Substitutions in a nanobody against a bacterial large polyvalent protein-associated domain

The starting design was a nanobody that sat against a mostly helical face of a bacterial large polyvalent protein-associated domain-containing protein, using all three CDR loops and part of its framework. All structures and outcomes here were computed rather than measured, with each effect obtained by comparing the scores of predicted interfaces.

Target sequence: MVLEELLKHDETFRYQLLSRMVEDCNYYLGYGNRNTRDLWANDEWEQIEIMQALYESFPPEKKPEWLTPDDILGYGERMLTPLGEI

Starting nanobody: QVQLVESGGGLVQAGGSLRLSCTASGYTFDIRIMAWYRQAPGKERELVAAIFAAGFTLYADSVKGRFTISRDNTKNTVSLQMDSLKPEDTAVYYCNAGAREDDGRENEHFWGQGTQVTVSS

Co-folded model of the target and the binder:
Amino acid sequence: MVLEELLKHDETFRYQLLSRMVEDCNYYLGYGNRNTRDLWANDEWEQIEIMQALYESFPPEKKPEWLTPDDILGYGERMLTPLGEI
Amino acid sequence: QVQLVESGGGLVQAGGSLRLSCTASGYTFDIRIMAWYRQAPGKERELVAAIFAAGFTLYADSVKGRFTISRDNTKNTVSLQMDSLKPEDTAVYYCNAGAREDDGRENEHFWGQGTQVTVSS
Repeated sequence: MVLEELLKHDETFRYQLLSRMVEDCNYYLGYGNRNTRDLWANDEWEQIEIMQALYESFPPEKKPEWLTPDDILGYGERMLTPLGEI
Repeated sequence: QVQLVESGGGLVQAGGSLRLSCTASGYTFDIRIMAWYRQAPGKERELVAAIFAAGFTLYADSVKGRFTISRDNTKNTVSLQMDSLKPEDTAVYYCNAGAREDDGRENEHFWGQGTQVTVSS
């Protein structure tokens, strides 16, 4: 699976990807108007799954200081809730 | 078409426990995520817990440590064990499943009818 291959990359790659994916979520929920194509994973569920896996792949001392598990949950709650898209 | 059937709701005293179950049936081969949502009267529906195909779980802060989501892929069943229930957990709980067709065009969301959970003080 794509997720398993992503987790084999080094810390620098995984950190940069996680950072990119968080910024994608911010855009998606804001000016991006929930456009799925703006997400790195091109799917809301895969986006959250990959972000969680990347976050958990870091030892506690190397986790990004600018991101918490609550932040990822918040993205999940807002992005995975089916809102009035047609 | 996938159909989701919830069970296990009811009335319970604060501090008690309930176990919700949801079974998916129908012609589908790739259910990637199963989740529980809840909606209290006058409030928006909110995600409670999700379990992904890879086994990762995600919980709302308000339920962490009290609720446990689990999945039995051989029976297409997701369960939510709810311990240490509080009156604010009172809501209709909905099962949700996401499936993706082989061509990858659209994710389809399937919802159950909901099961009422009422926690009395």

Numbering runs sequentially along each chain, not by an antibody scheme. The binder's Ile33, Asn107 and His109 packed on target Trp45, while its Arg32 formed salt bridges with target Glu46 and Glu49, and its Arg100 with Glu46. In CDR2, Phe52 lay against target Ile48 and Glu49, and Leu58 against target Leu73. Framework Tyr37 hydrogen-bonded to the backbone of target Leu80. Substitutions below are all in the binder, and each design was built on and compared with the incumbent, the best design up to that point.

The first design put glutamate in place of Ala53, serine in place of Gly104 and arginine in place of Glu106. Ala53 had grazed target Glu49, and the two CDR3 residues had no steady contact. The result was a predicted gain, and it became the incumbent. Arg106 packed on target Thr36 and formed a salt bridge with Glu44, while Ser104 stayed free. Glu53 and Asn107 gained backbone hydrogen bonds with target Glu49 and Asp43, respectively. Reversing a negative charge beside an acidic surface plausibly helped, though its share was not isolated.

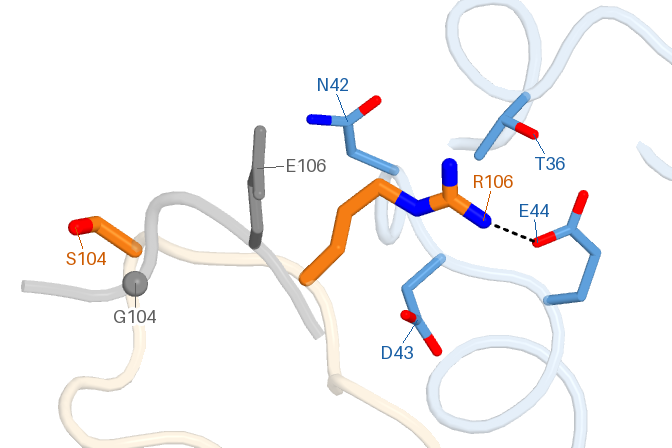
Arginine for Glu106 and serine for Gly104 near target Thr36, Asp43 and Glu44, with the old binder laid onto the new pose; old side chains are gray, new ones orange and target residues blue. These views use one predicted model apiece and draw its polar contacts as dashes; the text counts only contacts that most of the models share.

The next design had valine in place of Ile33, tyrosine in place of Leu58 and histidine in place of Arg106. The old residues had touched target Trp45, Leu73, and Thr36 with Glu44, respectively. It was far inferior by the score. The complex could not be modelled with confidence, so there were no new contacts to read. Histidine, short and mostly neutral, would be a poor stand-in in a salt bridge, but either other substitution could have mattered.

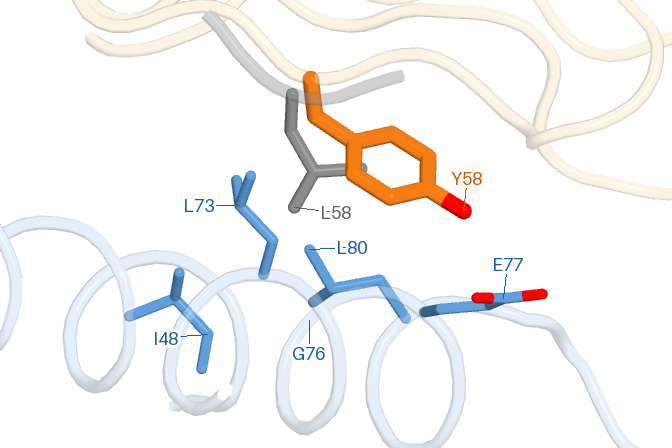
Tyrosine for Leu58, with target Leu73, Gly76 and Glu77.

Glutamate then went in place of Ala50, at the edge of target Trp45, and serine in place of Arg100, which packed and paired with target Glu46. The pair was computed to be strongly unfavorable, and no reliable binding mode emerged. It may have been costly both to remove a complementary charge and to push a carboxylate toward an aromatic ring.

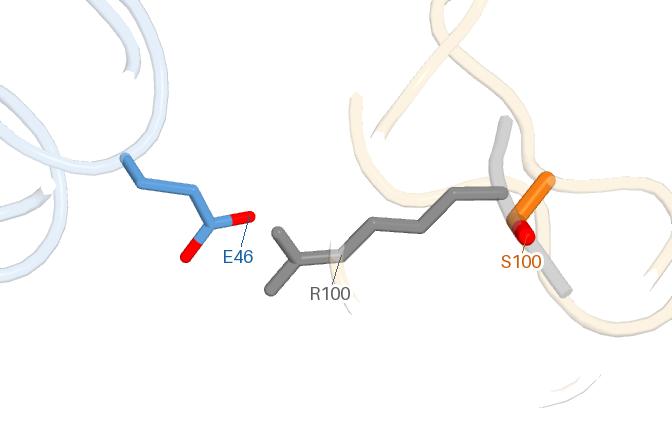
Serine for Arg100 beside target Glu46, with the variant laid onto the earlier pose.

Another design combined valine in place of Ile33, asparagine in place of Ala35 and leucine in place of Phe56. The first two positions packed on target Trp45, and Phe56 on target Glu49 and Gln52. A large predicted loss followed, with the nanobody's placement left uncertain. A polar amide may fit badly where a methyl group met the tryptophan, and leucine lacks phenylalanine's broad, flat face.

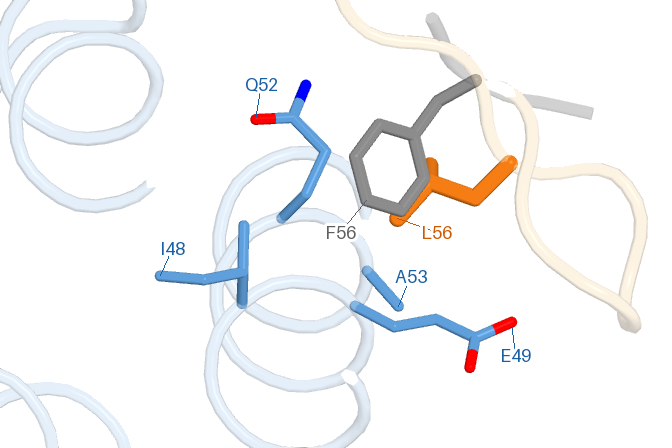
Leucine for Phe56, with target Ile48, Glu49 and Gln52.

Leucine in place of Phe56 was tried again, now with serine in place of Leu58 and tyrosine in place of His109. Besides the two CDR2 contacts, this altered a histidine that packed on and hydrogen-bonded to target Trp45. By the score the design was far inferior, and it had no dependable pose. Shrinking two neighboring hydrophobic residues probably weakened the packing along the target's helices, though the tyrosine could not be cleared.

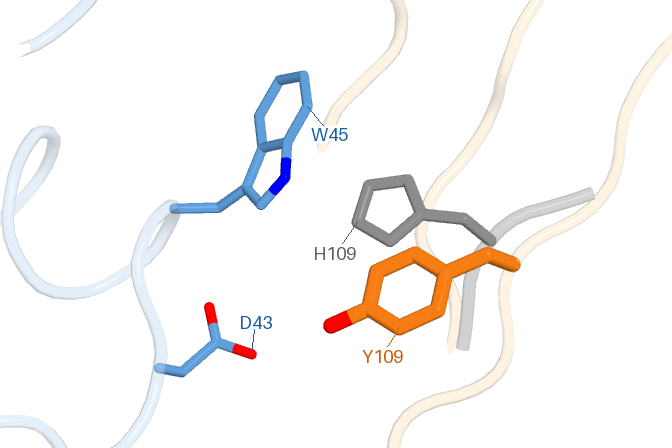
Tyrosine for His109 near target Asp43 and Trp45, with the variant laid onto the earlier pose.

Three arginines were exchanged together, with alanine in place of Arg32, tryptophan in place of Arg100 and tyrosine in place of Arg106. The first two had paired with target Glu46 and the third with Glu44. This was computed to be unfavorable. None of the replacements held a steady contact, Asn107 lost its backbone hydrogen bond with target Asp43, and binder Glu53 sat close to the like charge of target Glu49. Aromatic bulk apparently could not replace positive charge on this acidic patch.

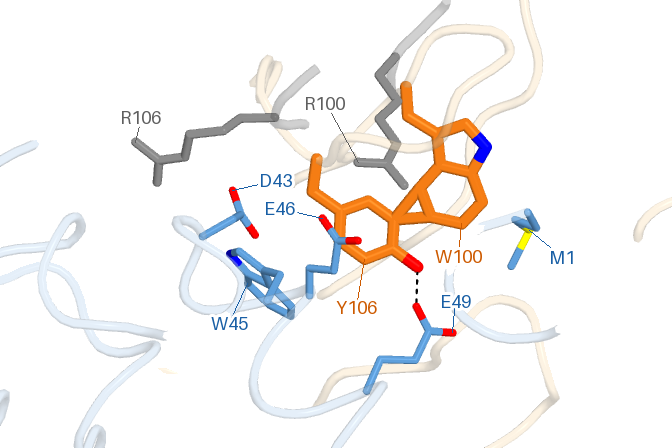
Tyrosine for Arg106 and tryptophan for Arg100 near target Asp43, Trp45 and Glu46, with the old binder laid onto the new pose.

Next came tyrosine in place of Ile33, phenylalanine in place of Ala54 and glycine in place of Leu58. Ile33 had packed on target Trp45, Ala54 had a backbone hydrogen bond with target Glu49, and Leu58 lay on target Leu73. The predicted loss was large, and the model found no convincing complex. Two new rings may have crowded the interface while glycine emptied a hydrophobic contact.

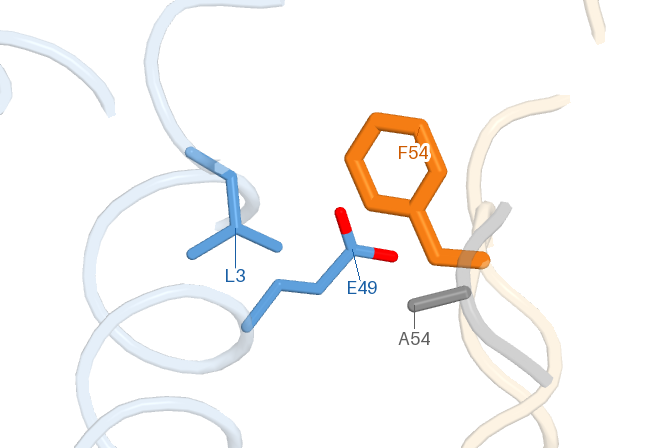
Phenylalanine for Ala54, with target Leu3 and Glu49.

Histidine in place of Phe52 was paired with leucine in place of His109. Phe52 had spanned target Trp45, Ile48 and Glu49, and His109 had met Trp45. The combination proved far inferior by the score, with no trustworthy pose. A smaller, polar ring may cover Trp45 and Ile48 poorly, but this design alone could not separate the two substitutions.

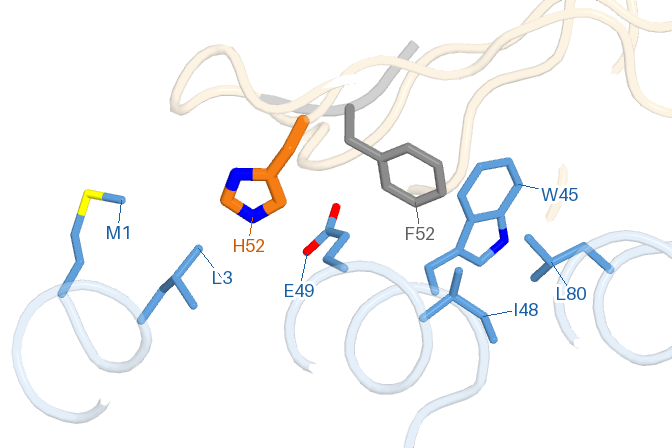
Histidine for Phe52, with target Trp45, Ile48 and Glu49.

A further design placed phenylalanine in place of Leu58, leucine in place of Arg106 and arginine in place of His109, at positions that touched target Leu73, Thr36 with Glu44, and Trp45, respectively. It was computed to be highly unfavorable, and its docking was unresolved. Leucine cannot form a salt bridge, and a ring at 58 may have been too bulky, but both explanations were conjecture.

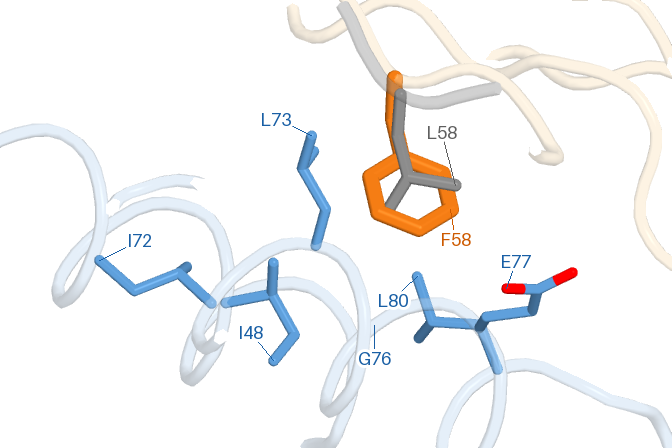
Phenylalanine for Leu58, with target Leu73, Gly76, Glu77 and Leu80.

Glycine was then put in place of Ile33, which packed on target Trp45, and asparagine in place of Ala54, with its backbone hydrogen bond to target Glu49. This gave a predicted gain and a new incumbent. Gly33 only brushed Trp45, whereas Asn54 kept the backbone bond and added packing on Glu49. Binder Phe52 now reached target Leu80, and Phe56 reached target Leu73. Less bulk at 33 may have let CDR2 settle more closely, or the asparagine may have drawn it in.

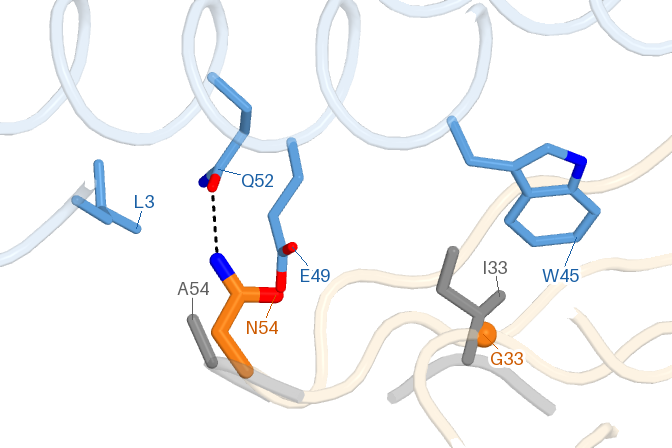
Asparagine for Ala54 and glycine for Ile33, with target Trp45, Glu49 and Gln52.

The following design carried histidine in place of Tyr59, alanine in place of Gly98 and leucine in place of Glu101, all positions without a steady target contact. It was superior by the score and was carried forward. Ala98 packed on target Trp45, while His59 and Leu101 remained out of contact. Framework Arg45 of the binder gained packing on target Pro82, and His109 lost its hydrogen bond to the tryptophan. The new methyl group may have filled a small gap, although removing an acid at 101 could also have helped.

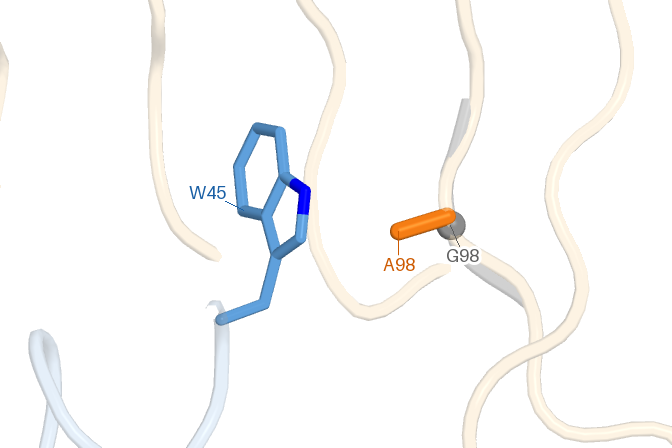
Alanine for Gly98 beside target Trp45.

Leucine in place of His109, which still packed on target Trp45, was then tested alone. It was computed to be favorable, and this design took over as incumbent. Leu109 made only glancing contact with Trp45, binder Asn54 gained a hydrogen bond to target Gln52, and Arg106 stopped packing on target Thr36. These contacts did not clearly explain the gain. It did cast suspicion on histidine at 52 in the earlier pairing, although the background had since changed.

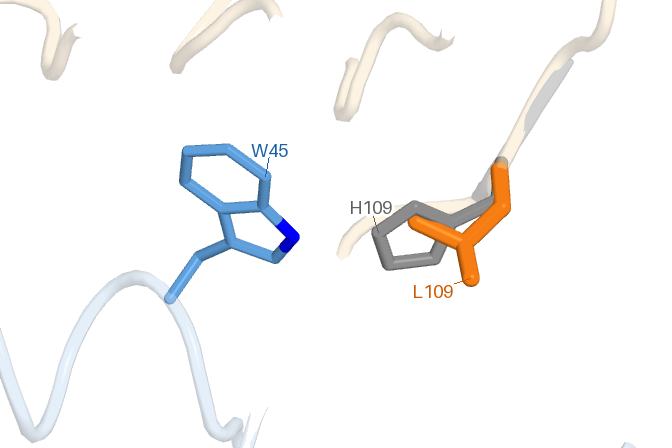
Leucine for His109 beside target Trp45.

Within CDR2, leucine went in place of Ile51, glutamate in place of Asn54 and isoleucine in place of Leu58. Ile51 had skimmed target Trp45, Asn54 had engaged target Glu49 and Gln52, and Leu58 had covered target Leu73, Gly76 and Glu77. The outcome was a large predicted loss. Leu51 behaved like its predecessor, but Glu54 lost the hydrogen bonds and sat near the like charge of Glu49, and Ile58 kept only Gly76. Binder Glu53 also lost its backbone bond with Glu49, though Arg106 regained packing on target Thr36. Repulsion and a poorer fit of the beta-branched isoleucine were the likely causes.

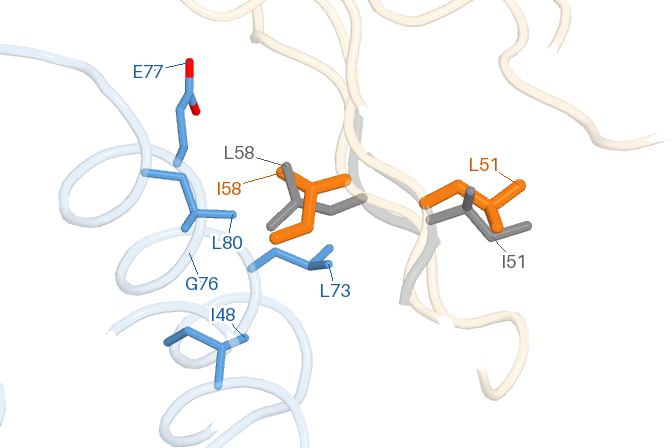
Isoleucine for Leu58 and leucine for Ile51, with target Leu73, Gly76 and Glu77.

Aspartate in place of Asn54 came with tyrosine in place of Phe56 and aspartate in place of Asn96. Asn54 had bonded to target Glu49 and Gln52, Phe56 had packed on Gln52 and Leu73, and Asn96 had lightly touched target Trp45. This design ranked far inferior by the score, and no pose could be trusted. Two more acids facing an acidic target were plausible culprits, with the tyrosine's role unknown.

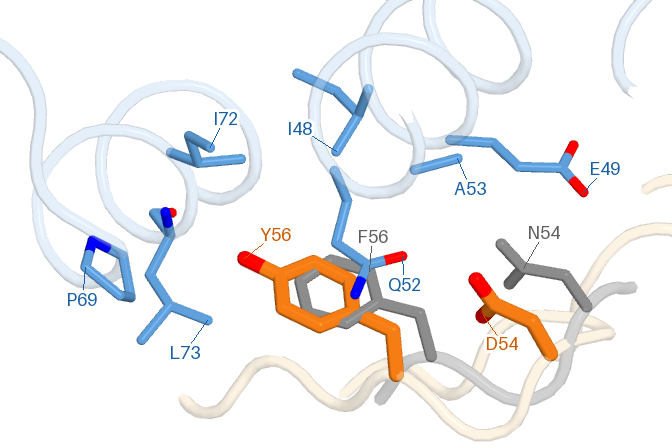
Tyrosine for Phe56 and aspartate for Asn54, with target Glu49, Gln52 and Leu73.

One design had only leucine in place of Met34, which was in marginal contact with target Trp45. It was about even by the score, and the incumbent stayed. Leu34 touched the tryptophan just as lightly, suggesting that either hydrophobic side chain served at this position.

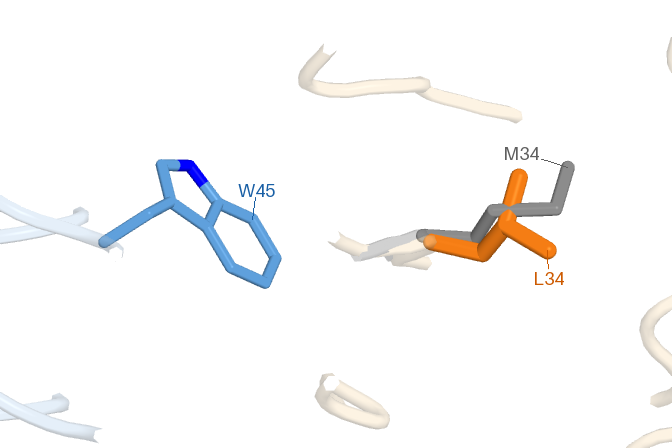
Leucine for Met34 near target Trp45.

Aspartate in place of Ala35 was joined by glutamine in place of Phe56 and valine in place of Ala98. Both alanines had packed on target Trp45, and Phe56 on target Gln52 and Leu73. The set was computed to be strongly unfavorable and yielded no credible complex. There may have been too little room around the tryptophan for larger or charged groups, and glutamine would offer Leu73 less hydrophobic surface.

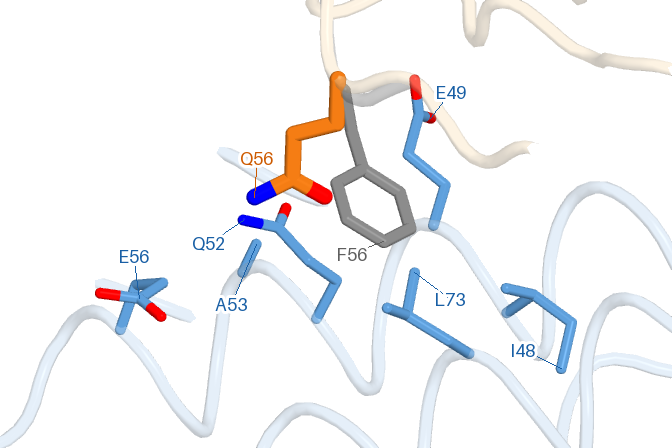
Glutamine for Phe56 near target Gln52 and Leu73, with the variant laid onto the earlier pose.

The best design overall was therefore the one that introduced Leu109 alone, while retaining Gly33, Glu53, Asn54, His59, Ala98, Leu101, Ser104 and Arg106. It was far superior to the start by the score, and its interface was predicted with confidence.

Final nanobody: QVQLVESGGGLVQAGGSLRLSCTASGYTFDIRGMAWYRQAPGKERELVAAIFENGFTLHADSVKGRFTISRDNTKNTVSLQMDSLKPEDTAVYYCNAAARLDDSRRNELFWGQGTQVTVSS

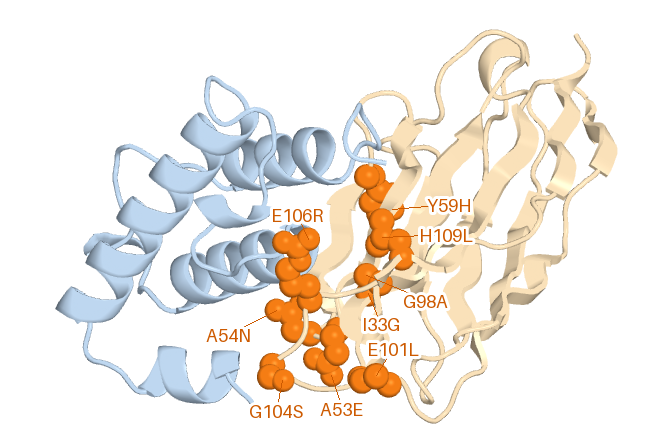
The whole final complex, with the target pale blue, the binder pale orange and the side chains that differ from the start as orange spheres.

The predictions favored surrounding target Trp45 with small nonpolar side chains, alanine at binder positions 35, 50 and 98, alongside Phe52, which also covered target Ile48. Glycine was accommodated at 33, and leucine was preferred to histidine at 109. Binder Phe56 and Leu58 covered target Leu73, and every design that replaced either fared badly, though always with other substitutions present. Framework Tyr37 and Arg45 held the target's Leu80 and Pro82 region.

On the acidic side, the predictions favored positive charges and neutral hydrogen-bonding groups. Binder Arg32 and Arg100 paired with target Glu46, Arg32 also with Glu49, and Arg106 ended up hydrogen-bonded to target Thr36. Binder Asn54 bonded to target Glu49 and Gln52, and Asn107 to target Asp43 and Glu46. The predictions argued for avoiding loss of those arginines, polar or bulkier replacements for the alanines around Trp45, and an acid at 54. Negative charge was not excluded everywhere, since binder Glu53 and Asp61 remained near target Glu49 and Glu77, respectively.